# Side-chain swaps in a minibinder against an N-acetyltransferase

The target is an N-acetyltransferase from Microbacteriaceae, or possibly one domain of it.

Target sequence: MSTMIRNEPGQNRYTIALDDQVAGFADYRLEGSRIVFTRTEVDPRRRKAGLAGALVEYALDDVRTSSALTVVPQCTFVAHFIDAHPDYQELVDRG

Starting binder sequence: MLVLVYLIDAFIYDKNGNEVDAYGGTLKSEAEKDEFLRIVKERVPDGYTYEAYVREDFEEADQ

Backbone model:
């Protein structure tokens, strides 16, 4: 089983796929210097745990290293994730 | 045309209250919403807990 997470900028989402089948996504909207995470979905019928956390961790790490964007956690899961992983709070505080 | 959908966010916590997993979905019927929640509950190990938030919203239907 291969896990692949990637930014799909043409679709404004990060996706997580298992064996080339999409299992979840984190949608975003770009607003100037801000990246607004609007919706995160992970299918519980996939029998692998931890997919949502891995997806959001990758997305936030990508924002931190590949951009100067400020994260706006509009969706509930990303907000929860940042609350549970305070090291990512700096991305919210960038602006 | 806007159609009713159910937005679900579910979070799983270990015995110490740490979030260890999460799921989310957009479901088009009450039956699909109920099945999604049933599956999430199956993912909760003994001694762990979960919280689920269910909201209603509207999406544009495909034509």
């Amino acid at each position: 089983m291969s896990t692949m997470i990637r930014n799909e900028p043409g679709q404004n989402r990060y996706t997580i796929a298992l064996d080339d089948q999409v299992a979840g996504f984190a949608d975003y909207r770009l607003e100037g210097s801000r990246i607004v995470f609007t919706r995160t979905e992970v299918d519980p019928r996939r029998r692998k745990a931890g997919l949502a956390g891995a997806l959001v961790e990758y997305a936030l790490d990508d924002v931190r290293t590949s951009s100067a964007l400020t994260v706006v956690p509009q969706c509930t899961f990303v907000a929860h994730f940042i609350d549970a992983h305070p090291d990512y709070q700096e991305l919210v505080d960038r602006g | 045309m806007l159609v009713l959908v159910y937005l679900i966010d579910a979070f799983i916590y270990d015995k110490n209250g740490n979030e260890v997993d999460a799921y989310g979905g957009t479901l088009k019927s009450e039956a699909e919403k109920d099945e999604f929640l049933r599956i999430v509950k199956e993912r909760v190990p003994d001694g762990y807990t979960y919280e689920a938030y269910v909201r209603e919203d509207f999406e544009e239907a495909d034509q």

Nothing here is measured in a lab: every structure and every effect is a computed prediction.

1. What does Y13L/I39F do, given that binder Y13 only grazes target H80 and binder I39, on the helix, rests against target P44 and R45? Prediction: Affinity falls sharply, and the binder is no longer placed with confidence. The larger ring at 39 may crowd the target, but the loss of the tyrosine could also matter. The starting design remains the current lead.

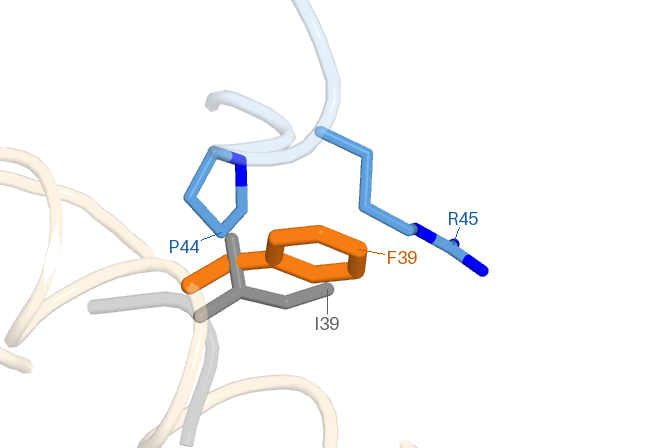
I39F beside target P44 and R45, with the old side chain gray, the new one orange and target residues blue. Each close-up shows one of several predicted models, with close polar atoms joined by dashes; the text follows the consensus of the predictions, so the two can differ.

2. On the binder's second strand, Y23 lies against target V42, D43 and P44, and the G25 backbone hydrogen-bonds to target R39. How does Y23W/G25E fare? Prediction: It comes out far behind, with no reliable bound arrangement, and is dropped. Both swaps add bulk, which may keep this strand from settling against the target.

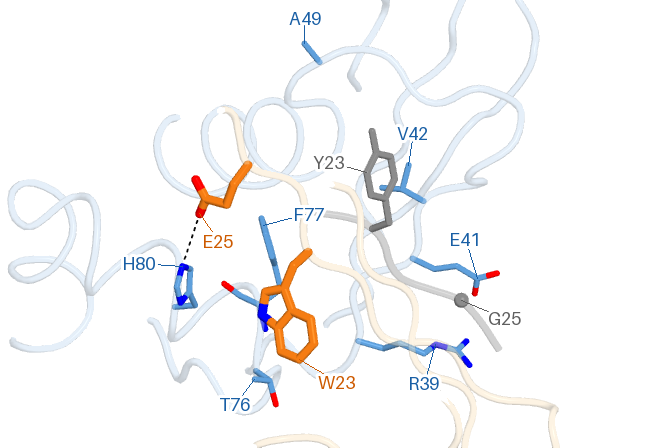
Y23W/G25E with target R39, E41, V42, A49, T76, F77 and H80.

3. Binder E19 sits in a loop touching target H80. Does removing its charge with E19Q matter? Prediction: Affinity holds steady, and E19 stays. The glutamine reaches target F77 as well as H80, so simply touching both rings seems to bring no advantage.

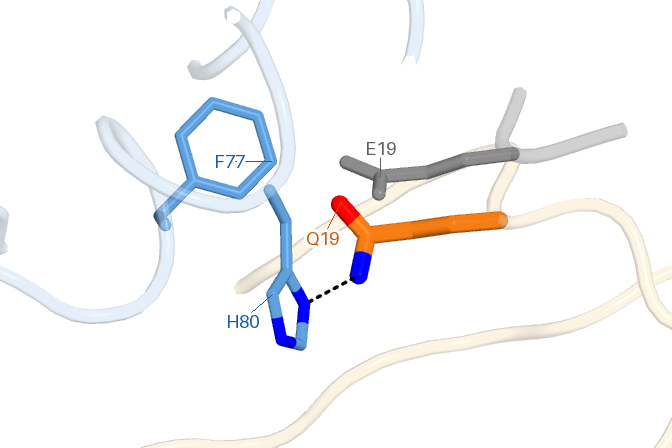
E19Q beside target F77 and H80.

4. What about F11W, where the binder's first strand meets target T76, F77 and H80? Prediction: The two designs come out level, and F11 is retained. Tryptophan contacts the same residues, suggesting that this patch accepts a larger ring without rewarding it.

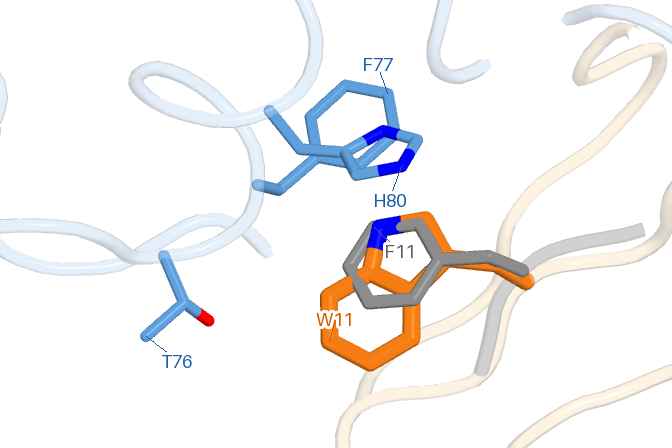
F11W with target T76, F77 and H80.

5. Binder D21, on the second strand, touches target A49 and hydrogen-bonds to the backbone of target G50. What follows from D21Q? Prediction: Affinity falls steeply, the complex becomes uncertain, and the swap is discarded. A short, charged aspartate is a good partner for a backbone NH, and the longer, neutral glutamine probably cannot reproduce that fit.

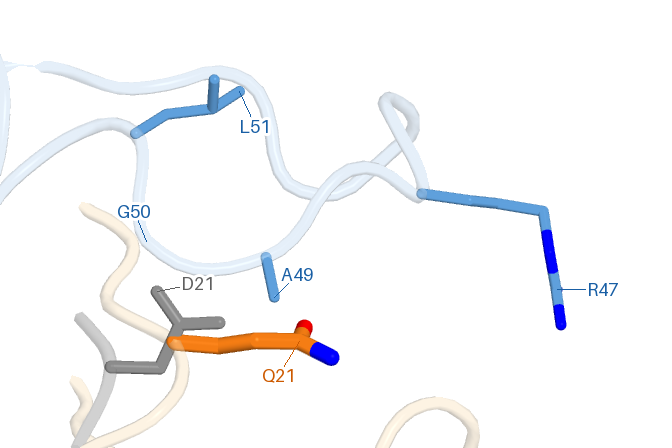
D21Q near target R47, A49, G50 and L51.

6. Binder R43, on the helix, hydrogen-bonds to the backbone of target P44 and R46 while pressing against target R47, another positive charge. What is the effect of R43M? Prediction: Affinity rises, and this becomes the current lead. Methionine lies along target R47, K48 and A49. Target R47 also gains a salt bridge with binder E42 and a contact with binder I39, though it now sits near binder R38. Relieving the repulsion at 43 plausibly outweighs the lost hydrogen bonds.

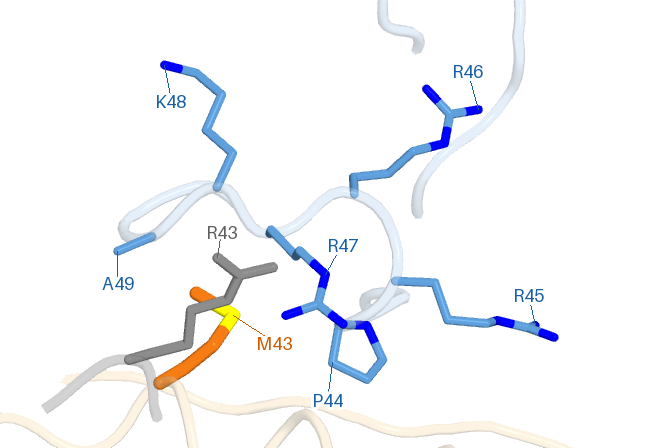
R43M with the target stretch from P44 to A49.

7. Binder G25 now only brushes target R39 and E41, while binder I39 contacts target P44, R45 and R47. How does G25L/I39M compare? Prediction: It comes out behind and is set aside. L25 reaches target D43 and P44 and makes a backbone hydrogen bond to target R39, but M39 lacks the contact with target R47, and binder M43 trades target K48 and A49 for P44. The swaps may shift the helix off the target loop, though neither can be blamed alone.

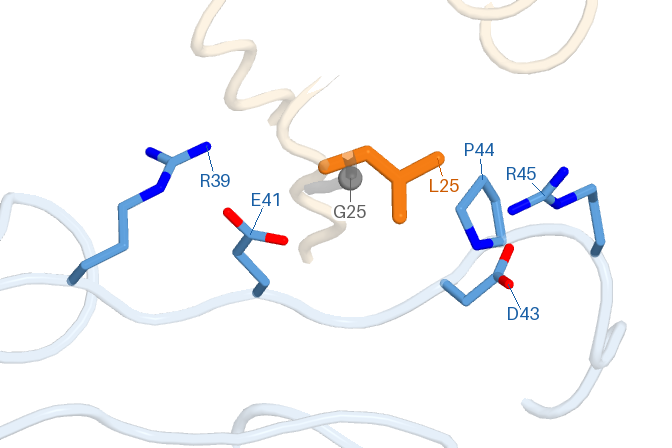
G25L with target R39, E41, D43, P44 and R45.

8. What happens with A22E/R55K, where binder A22 touches target F77 and binder R55, on the third strand, lies near the like-charged target R39? Prediction: Affinity falls, so neither swap is kept. E22 meets target T40 and F77, K55 has no lasting contact, and binder I8 loses a backbone hydrogen bond to target R39. Tucking a carboxylate against a nonpolar ring is one likely cost.

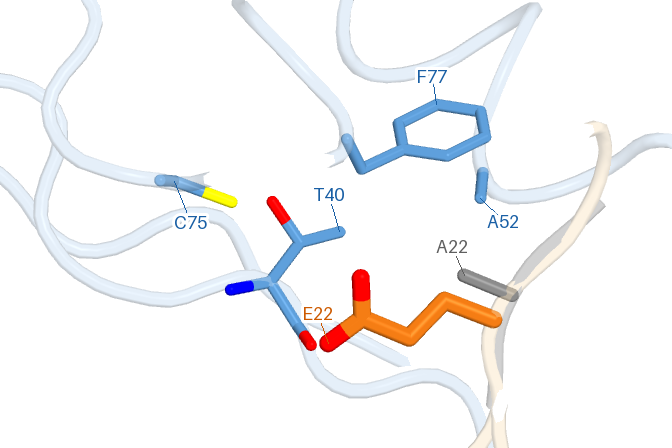
A22E among target T40, A52, C75 and F77.

9. Binder G24 pairs backbone to backbone with target V42. On the binder's helix, E32 skims target R45, and I39 contacts target P44, R45 and R47. What does G24M/E32D/I39A bring? Prediction: It comes out ahead, and all three swaps carry forward. M24 keeps the backbone pairing and adds packing against target T40 and F77. A39 still meets target P44 and R45, while D32 has no stable partner. Methionine may fill a vacant space, and alanine may let the helix sit more comfortably, but this step does not separate their effects.

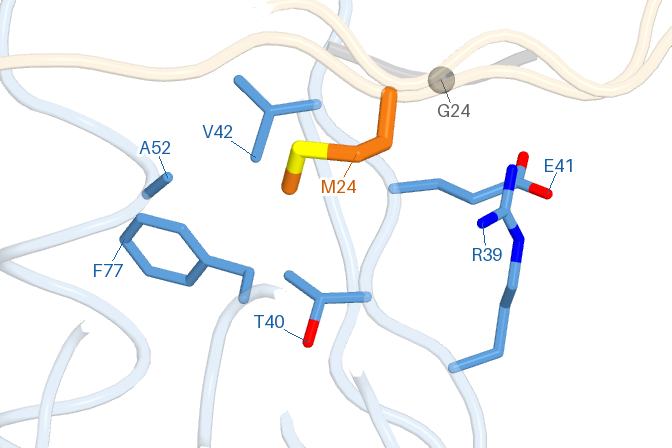
G24M with target R39, T40, E41, V42, A52 and F77.

10. Binder E19 now touches and hydrogen-bonds to target H80, and binder A22 rests on target F77. Where does E19F/A22G land? Prediction: Affinity rises, making this the current lead. F19 lies against target F77 and H80, G22 makes only glancing contact, and binder F11 regains target T76 and F77. Adding a ring and removing a methyl group may together let the aromatic side chains of the two proteins nest more closely.

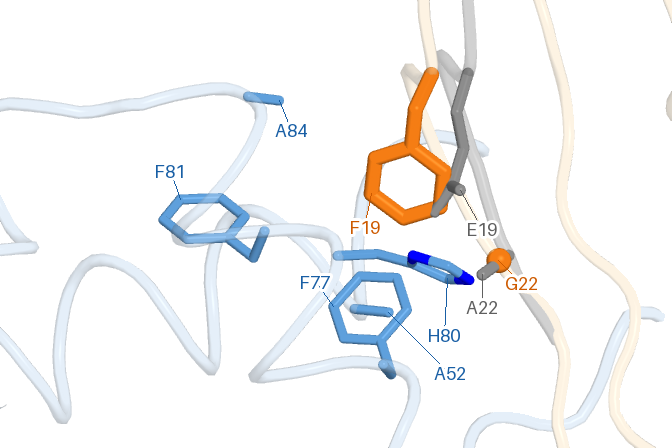
E19F/A22G with target A52, F77, H80, F81 and A84.

11. How about L7A/F11Y/G22A? Binder L7 grazes target R39, binder F11 covers target T76, F77 and H80, and binder G22 lightly touches target V42, A52 and F77. Prediction: The design comes out far behind and is dropped. A7 has no steady contact, Y11 keeps only target H80, and A22 meets target F77. Target R39 gains a hydrogen bond with binder T26 but loses its salt bridge to binder D9 and its bond to the binder's G25 backbone. Since tryptophan is tolerated at 11, the tyrosine's hydroxyl or the other swaps seem likelier causes than ring size.

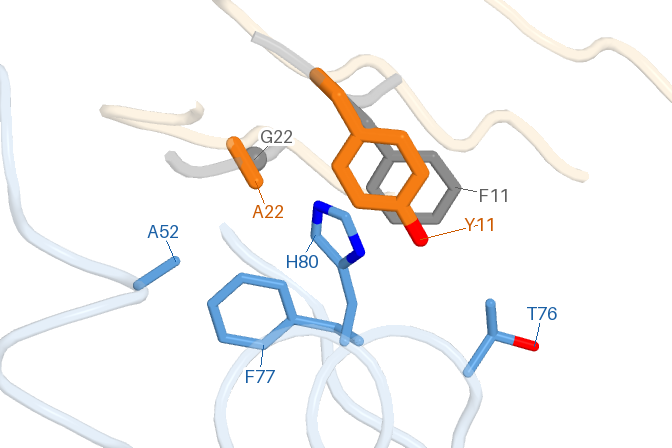
F11Y/G22A with target A52, T76, F77 and H80.

12. Binder L27, on the second strand, scarcely reaches target R45. Does L27Q make a difference? Prediction: Affinity is essentially unchanged, and L27 stays. Glutamine hydrogen-bonds to target R45, but binder E35 stops packing against that arginine, so gain and loss may cancel.

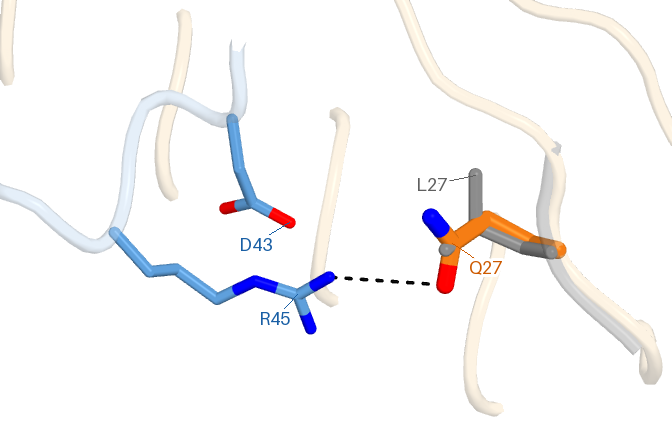
L27Q near target D43 and R45.

13. What does V40N do where the binder's helix sits on target P44? Prediction: Affinity falls by a wide margin, and valine is retained. Asparagine leaves the proline and only brushes target R47. Binder E35 loses its salt bridge and packing with target R45, and binder F36 loses target D43. A nonpolar contact with the proline appears to seat this part of the helix.

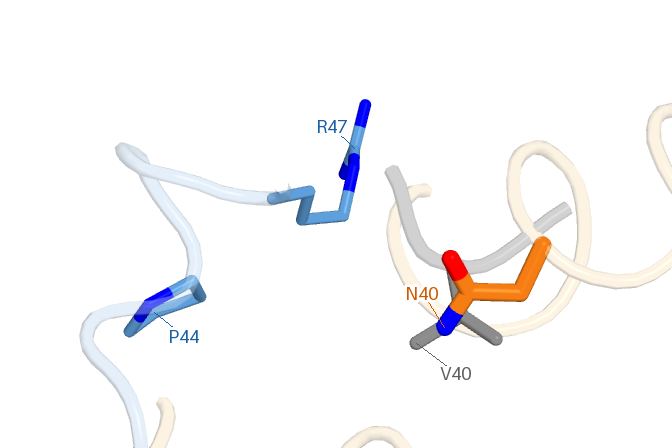
V40N with target P44 and R47.

14. Binder Y50, on the third strand, has no persistent contact with the target. Does Y50H register? Prediction: It comes out even with the current lead and is not adopted. Histidine finds no partner either, as expected for a position outside the interface.

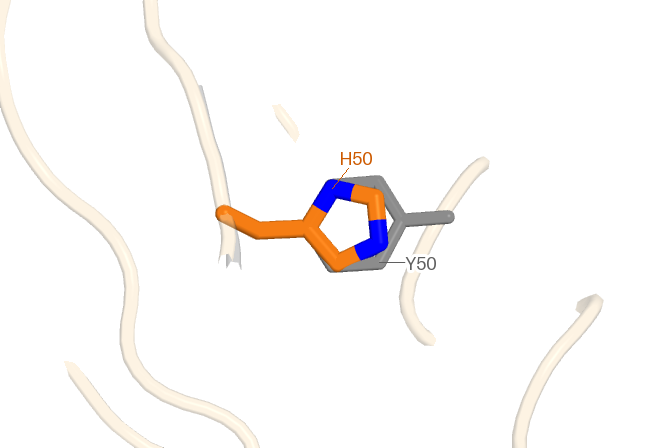
Y50H, with no target residue near enough to draw.

15. Binder F19 lies against target F77 and H80, and binder G22 just skims target V42, A52 and F77. What comes of F19L/G22A? Prediction: Affinity falls, and the pair is discarded. L19 holds only target H80, while A22 touches target F77. The missing ring may be responsible, or the methyl at 22, which also features in the loss at step 11.

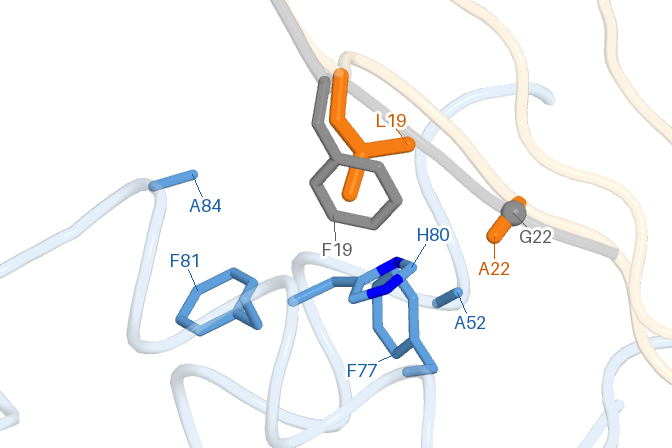
F19L/G22A with target A52, F77, H80, F81 and A84.

16. What if F19H alone changes the binder ring facing target F77 and H80? Prediction: It comes out behind, so F19 stays. Histidine touches the same residues, and the contacts alone do not explain the drop. Its smaller, more polar ring may suit this aromatic patch less well.

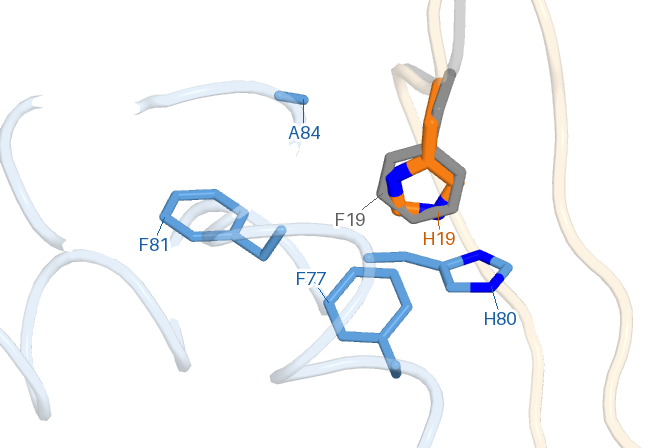
F19H beside target F77, H80, F81 and A84.

17. Binder I8, on the first strand, grazes target R39, and binder E35, on the helix, packs and forms a salt bridge with target R45. What results from shortening both with I8V/E35D? Prediction: Affinity rises, and both swaps are kept. V8 remains marginal, and D35 preserves the salt bridge. Binder F19 now also reaches target F81, and binder F36 reaches target R45. A subtle reseating may explain the gain, which cannot be assigned to either swap alone.

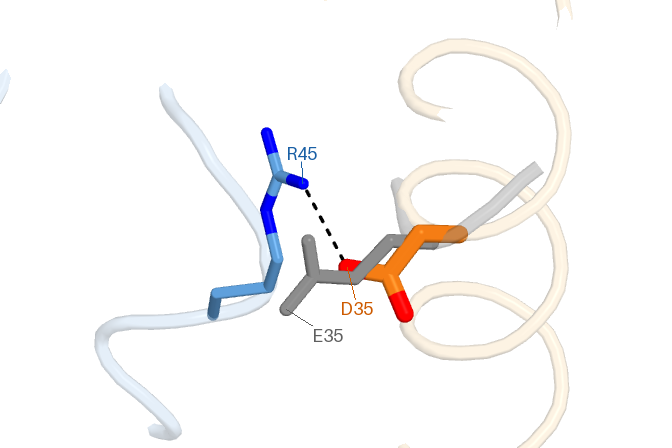
E35D beside target R45.

The design from step 17 is the best overall and comes out far ahead of the start in the prediction, with a confidently modelled interface. It carries I8V/E19F/A22G/G24M/E32D/E35D/I39A/R43M.

Final binder sequence: MLVLVYLVDAFIYDKNGNFVDGYMGTLKSEADKDDFLRAVKEMVPDGYTYEAYVREDFEEADQ

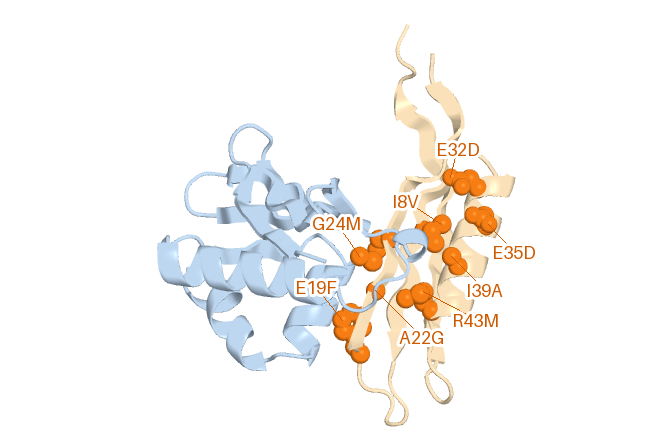
The whole final complex, with the target pale blue, the binder pale orange and side chains that differ from the start as orange spheres.

What does this target want from a binder? The predictions favor a strand that pairs with the backbone of target V42, supported by polar links from binder D21 to target G50, binder D9 to target R39 and binder T26 to target E41. Around target F77 and H80 they favor nonpolar cover: phenylalanine at binder 19, phenylalanine or tryptophan at 11, and methionine at 24 with glycine at 22, these last two supported only by combined swaps.

On the binder's helix, the predictions favor F36, a small A39 and a nonpolar V40 around target P44, with an uncharged M43 along target R47 to A49. Acidic side chains meet the nearby arginines in the final model, binder D32 and D35 pairing with target R45 and binder E42 with target R47.

Single swaps argue against glutamine at binder 21, asparagine at 40, histidine at 19 and arginine at 43. Combined swaps suggest, less firmly, avoiding added bulk at binder 22, 23, 25 and 39, and tyrosine at 11.